The target was a serine protease from Myxococcota, possibly a single domain of it.

Target sequence: MPVTVDNSGDIETFCQNSPVSVGDPIRLVFRAYEEATAPFNVRIRSPGGKVIFERVLRELPTGQPQSAPAVEFSASAAGEYRLEIKQLYGKQRGEAVLHVRLS

Starting minibinder sequence: MSEQSQFLLSKVESLTKQHIALLKRVIKKGKVSKEDRRMVKRYALRIESWAQLFIVSLKKDLQ

All structures and effects on binding were computational predictions, and none was measured.

The first variant combined Q4N and F7L in the binder's first helix, where Gln4 had hydrogen-bonded to target Ser18 and Phe7 had rested against target Thr4. With these edits, the predicted association with the target improved, and both were carried forward. Asn4 retained the Ser18 contacts, added a hydrogen bond to its backbone and reached target Pro19. Leu7 kept the Thr4 contact and, along with binder Glu3, touched target Pro2. A closer fit may explain the gain, though neither edit was isolated.

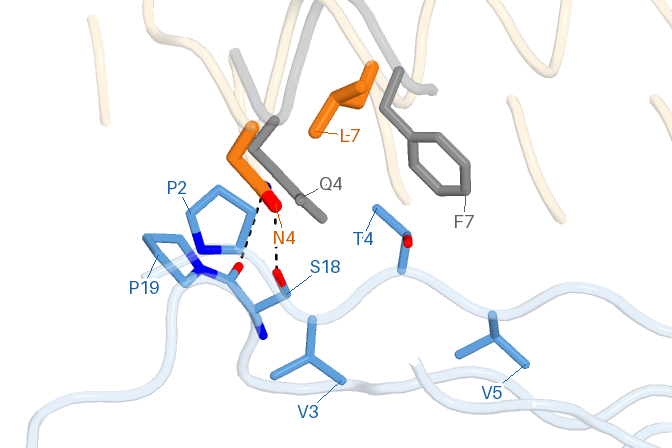
Q4N and F7L are shown with old side chains in gray, new ones in orange, and target residues including Pro2, Thr4, Ser18 and Pro19 in blue. Here and below, any dashes link polar atoms that lie close in one sampled model; some don't hold up in repeat predictions, and the text doesn't count them.

R42H and R46K were made together in the second helix. Binder Arg42 had hydrogen-bonded to the backbone of target Gly9 and Asp10, Arg46 had formed a salt bridge with target Glu12, and both had contacted target Tyr33. The change hurt predicted binding severely and was dropped. The variant could not be placed reliably on the target, so its contacts offered no explanation.

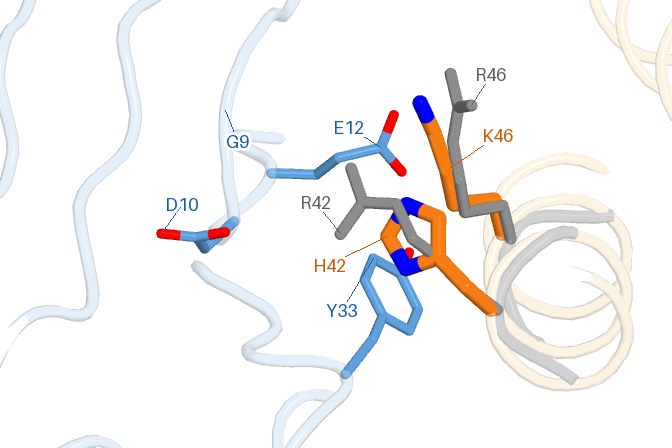
R42H and R46K are overlaid on the earlier design's pose, beside target Gly9, Asp10, Glu12 and Tyr33.

S49M replaced a binder serine that lay against target Phe14 and Pro65 and hydrogen-bonded to target Arg31 and Tyr33. With S49M in place, the target was predicted to be engaged far worse than by the best design so far. Met49 touched target Phe14, Gly63, Gln64 and Pro65 but made no hydrogen bonds, suggesting that extra bulk could not replace polar contacts here.

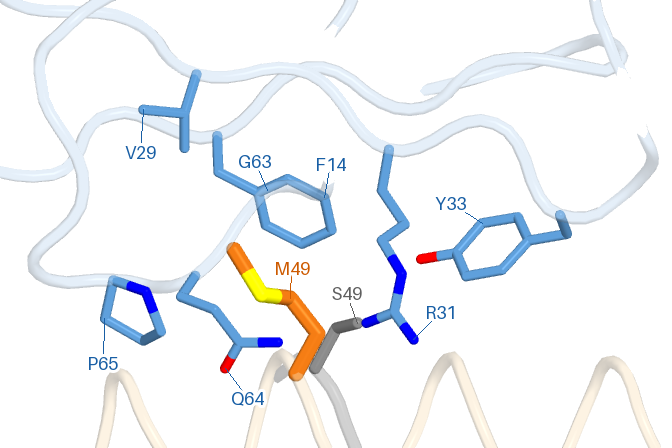
S49M is shown among target Phe14, Arg31, Tyr33, Gly63, Gln64 and Pro65.

E48W exchanged a binder glutamate that formed a salt bridge with target Arg31. With this edit, the modelled association deteriorated. Trp48 found no lasting partner, and binder Glu3 and Leu7 lost their packing around target Pro2 and Thr4. The cost may therefore have included a disturbance of the first helix as well as the lost charge pair.

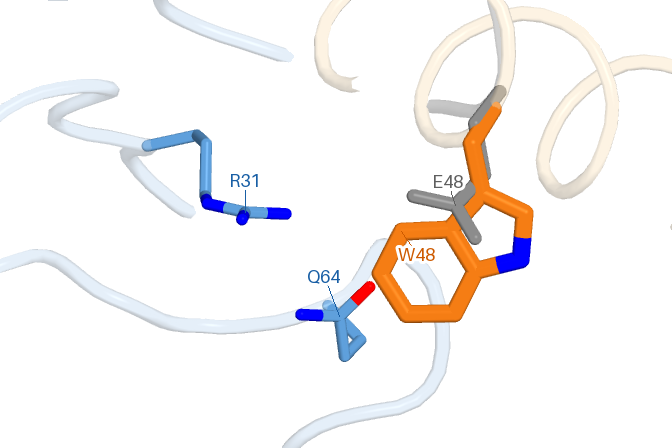
E48W is shown near target Arg31 and Gln64.

L7Y altered the binder leucine lying against target Pro2 and Thr4. The change helped predicted binding and was kept. Tyr7 still touched Thr4 and hydrogen-bonded to the backbone of target Val5. Binder Lys11 also bonded to that backbone and paired with target Asp6, while the Pro2 contacts lapsed. Tyrosine's hydroxyl group probably helped secure the helix along this target strand.

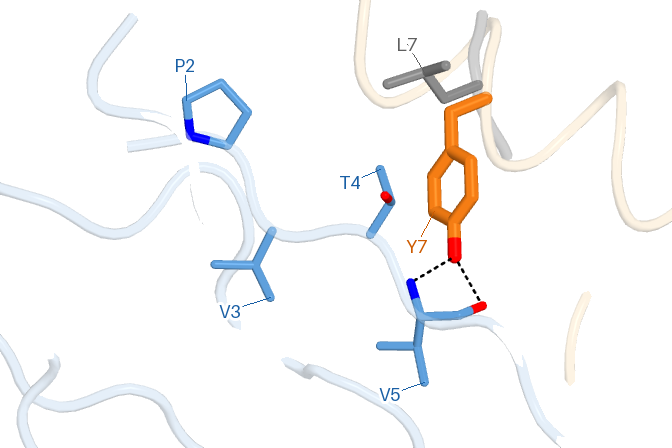
L7Y is shown beside target Pro2, Val3, Thr4 and Val5.

The next variant paired W50F with L53I. Binder Trp50 had hydrogen-bonded to target Glu12 and leaned on target Phe14, while binder Leu53 had contacted target Phe14 and Pro65. With both edits in place, predicted engagement was far worse than for the best design so far. No dependable bound arrangement emerged, and this variant alone could not separate the two effects.

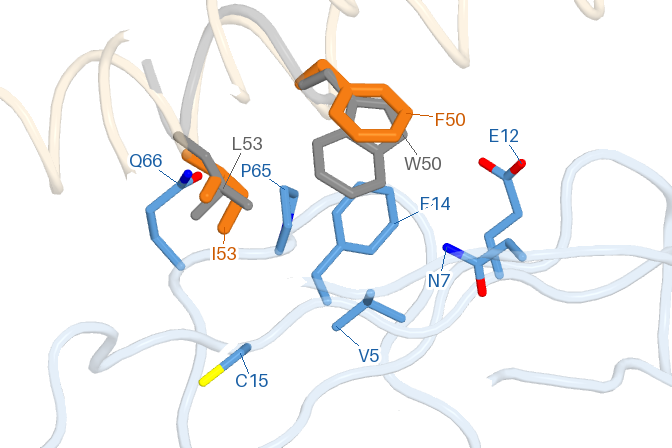
W50F and L53I are shown with target Glu12, Phe14 and Pro65.

E3L and S49D were tried together. Binder Glu3 had formed a salt bridge with target Arg101, and binder Ser49 had hydrogen-bonded to target Arg31 and Tyr33. With these edits, the computed association held, and neither was adopted. Leu3 only grazed target Pro2. Asp49 kept the Tyr33 hydrogen bond and formed a salt bridge with Arg31, which lost its links to binder Leu45 and Glu48. A small polar replacement thus seemed tolerable at position 49, although opposing effects could have cancelled.

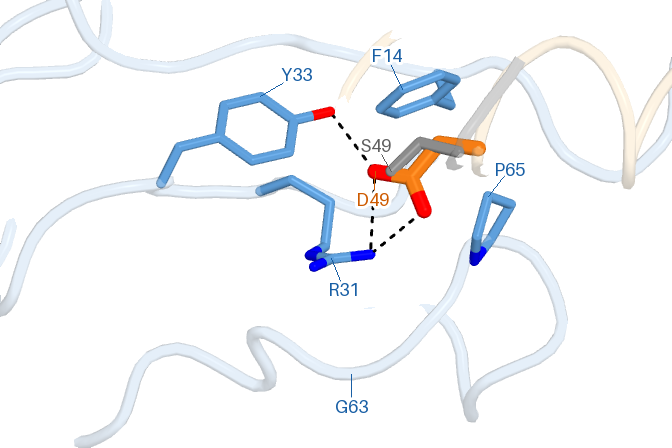
S49D is shown with target Phe14, Arg31, Tyr33 and Pro65.

L45F enlarged a binder leucine that touched target Tyr33 and hydrogen-bonded through its backbone to target Arg31. The change hurt predicted binding. Phe45 still met Tyr33, but the backbone bond disappeared, as did the hydrogen bond from binder Ser49 to Tyr33. The ring may have crowded this polar cluster.

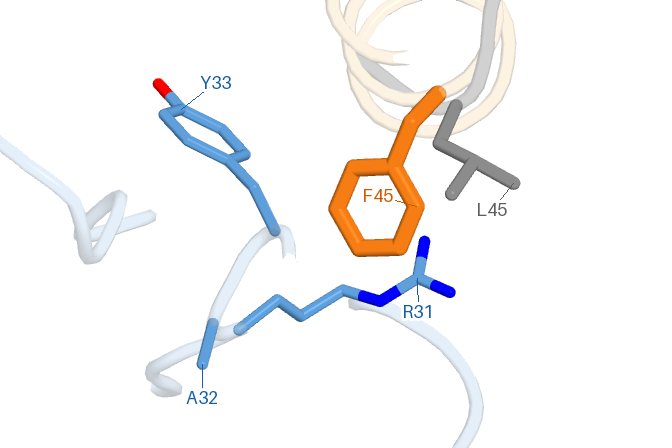
L45F is shown beside target Arg31, Ala32 and Tyr33.

K11R replaced the binder lysine that bonded to the backbone of target Val5 and paired with target Asp6. With K11R in place, the target was predicted to be engaged about as well as by the best design so far, and lysine stayed. Arg11 reproduced both interactions, suggesting that either long, positive side chain could serve.

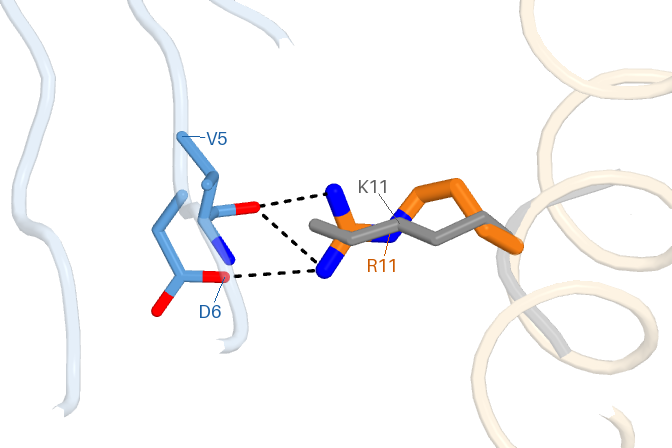
K11R is shown with target Val5 and Asp6.

W50F was then made alone, at the binder tryptophan that contacted target Glu12 and Phe14. With this edit, the predicted association deteriorated sharply. Phe50 stayed against Phe14 but, lacking the indole NH, could not hydrogen-bond to Glu12. Binder Lys11 also lost its target contacts, and binder Ser49 no longer touched target Pro65. The site apparently needed tryptophan's donor, its larger ring or both.

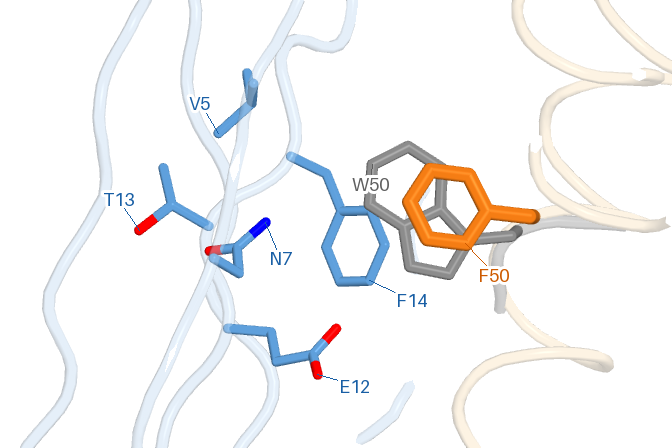
W50F is shown near target Val5, Asn7, Glu12 and Phe14.

S49A concerned the binder serine whose hydroxyl group bonded to target Arg31 and Tyr33. The change greatly hurt predicted binding. Ala49 nestled against target Phe14, Arg31 and Pro65 without hydrogen bonds, and the backbone bond from binder Leu45 to Arg31 vanished. Since both alanine and methionine fared badly, polarity seemed to matter here beyond size alone.

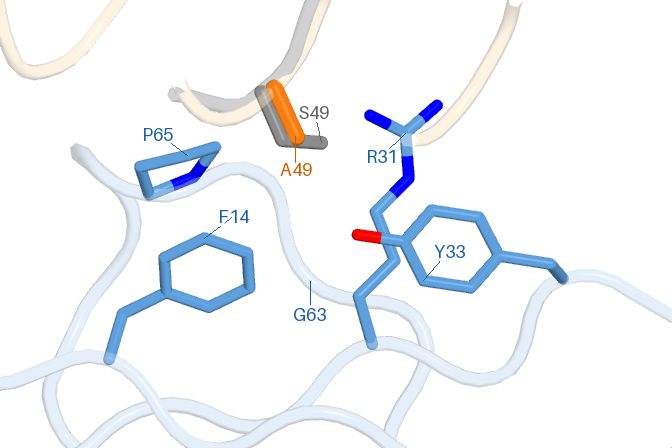
S49A is shown among target Phe14, Arg31, Tyr33 and Pro65.

N4Y was combined with R46E. Binder Asn4 had contacted target Ser18 and Pro19, and binder Arg46 had touched target Tyr33 and paired with target Glu12. With these edits in place, modelled engagement was far worse than for the best design so far. The binder's position was too uncertain to assign contacts. Repulsion between Glu46 and target Glu12 was a plausible cause, but the bulkier Tyr4 could also have contributed.

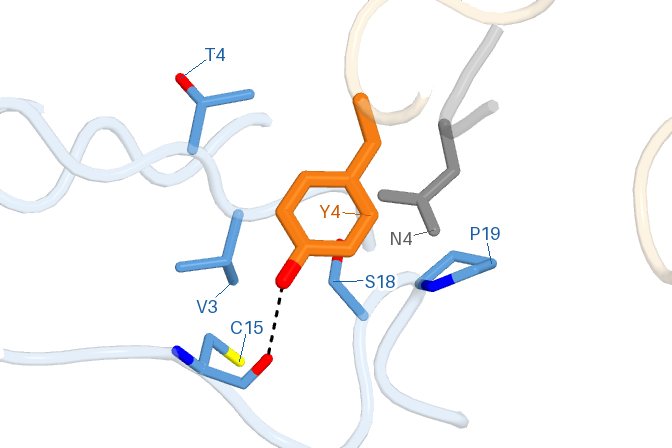
N4Y is shown near target Thr4, Cys15, Ser18 and Pro19.

L53H replaced the binder leucine resting on target Phe14 and Pro65. With this edit, the predicted association improved, and it was carried forward. His53 preserved both contacts and hydrogen-bonded to the backbone of target Gly63. Binder Ser49 and Val56 gained packing with target Tyr33 and Pro65, respectively, although some contacts elsewhere lapsed, including the bond from binder Lys11 to target Val5. Histidine probably suited the site by offering a flat surface together with a polar nitrogen for the loop backbone.

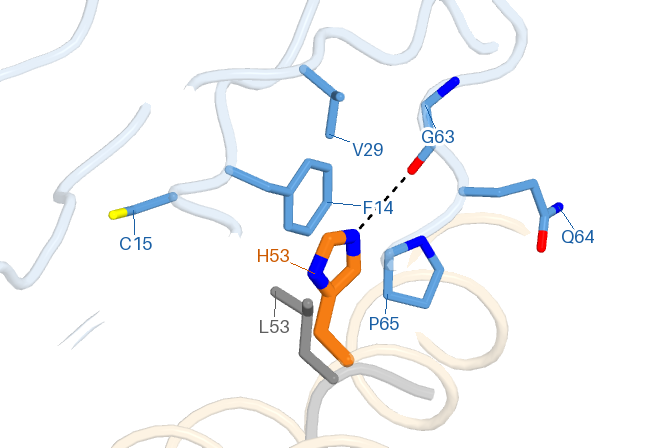
L53H is shown with target Phe14, Gly63, Gln64 and Pro65.

Y7K and R46K followed as a pair. Binder Tyr7 had touched target Thr4 and bonded to the Val5 backbone, while binder Arg46 had engaged target Glu12 and Tyr33. The change hurt predicted binding. Lys46 retained arginine's contacts, including the salt bridge, whereas Lys7 kept only Thr4. Binder Asn4 and Lys11 lost contacts, although binder Trp50 and Lys60 gained some. This pointed toward a loosened first helix without excluding a cost from R46K.

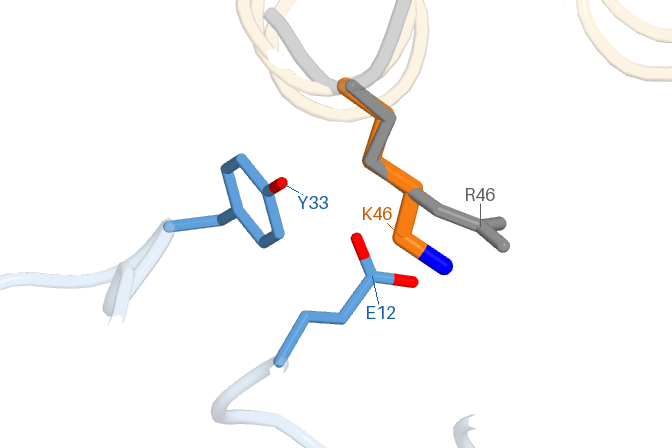
R46K is shown beside target Glu12 and Tyr33.

V56P altered a binder valine that lay against target Pro65 and Gln66. With V56P in place, the target was predicted to be engaged worse than by the best design so far. Pro56 touched only Pro65, and binder Gln52 lost its contact with that target residue. Proline lacks the backbone NH used in helical hydrogen bonding and may have distorted this end of the second helix.

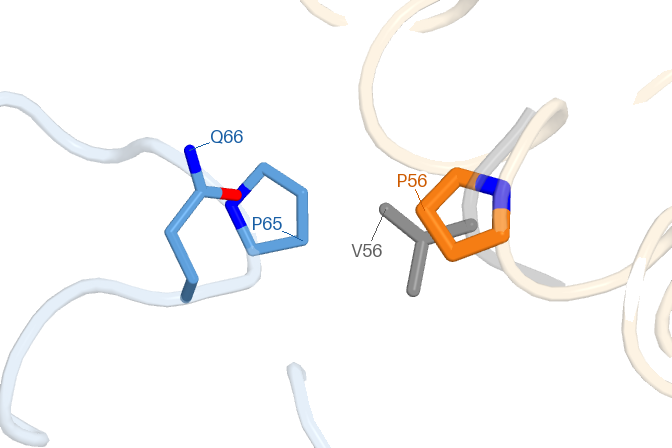
V56P is shown with target Pro65 and Gln66.

K60Y replaced a binder lysine that only brushed target Gln16. The change was neutral for predicted binding and was not kept. Tyr60 formed no persistent contact, consistent with a position at the margin of the interface.

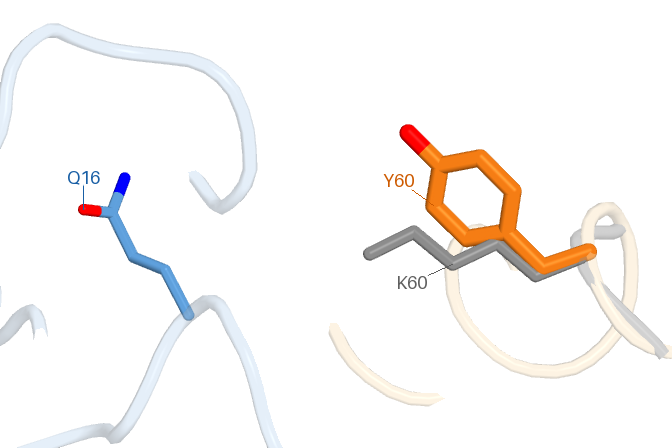
K60Y is shown near target Gln16.

The best design overall carried Q4N, F7Y (by way of leucine) and L53H. It was predicted to bind far better than the starting design, with a confidently modelled interface.

Final sequence: MSENSQYLLSKVESLTKQHIALLKRVIKKGKVSKEDRRMVKRYALRIESWAQHFIVSLKKDLQ

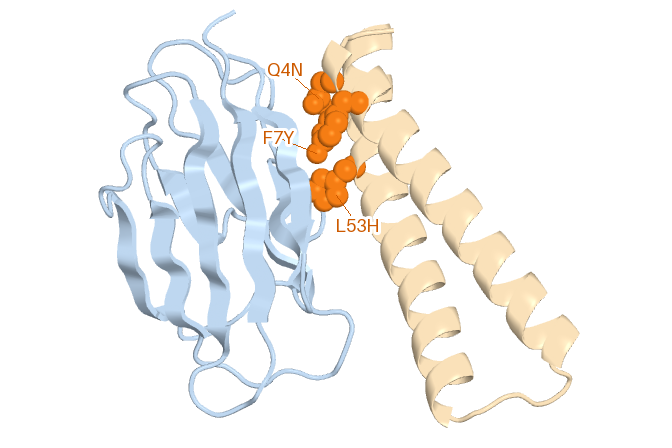
The final complex is shown with the target in pale blue, the binder in pale orange, and side chains that differ from the start as orange spheres.

Overall, the predictions favored a binder that combined packing with hydrogen bonding at the same positions. On the second helix, three residues gathered around target Phe14, each with polar partners: Ser49 bonded to target Arg31 and Tyr33, Trp50 to target Glu12, and His53 to the backbone of target Gly63. Binder Arg38, Arg42 and Arg46 supplied positive charge opposite target Glu34, Asp10 and Glu12, although none of these arginines was edited alone. Binder Leu45 lay against target Tyr33, while binder Gln52 and Val56 covered the target loop from Gln64 to Gln66. On the first helix, the favored arrangement had Asn4 bonding to the backbone of target Ser18, Tyr7 to that of target Val5, lysine or arginine at position 11 opposite target Asp6, and Glu3 opposite target Arg101.

The predictions disfavored nonpolar side chains at binder position 49 and phenylalanine at 50 most strongly among the single edits, followed by large aromatics at 45 or 48 and proline at 56. Every variant that replaced binder Arg46 also fared worse, always alongside another edit, so the predictions favored keeping that arginine opposite target Glu12.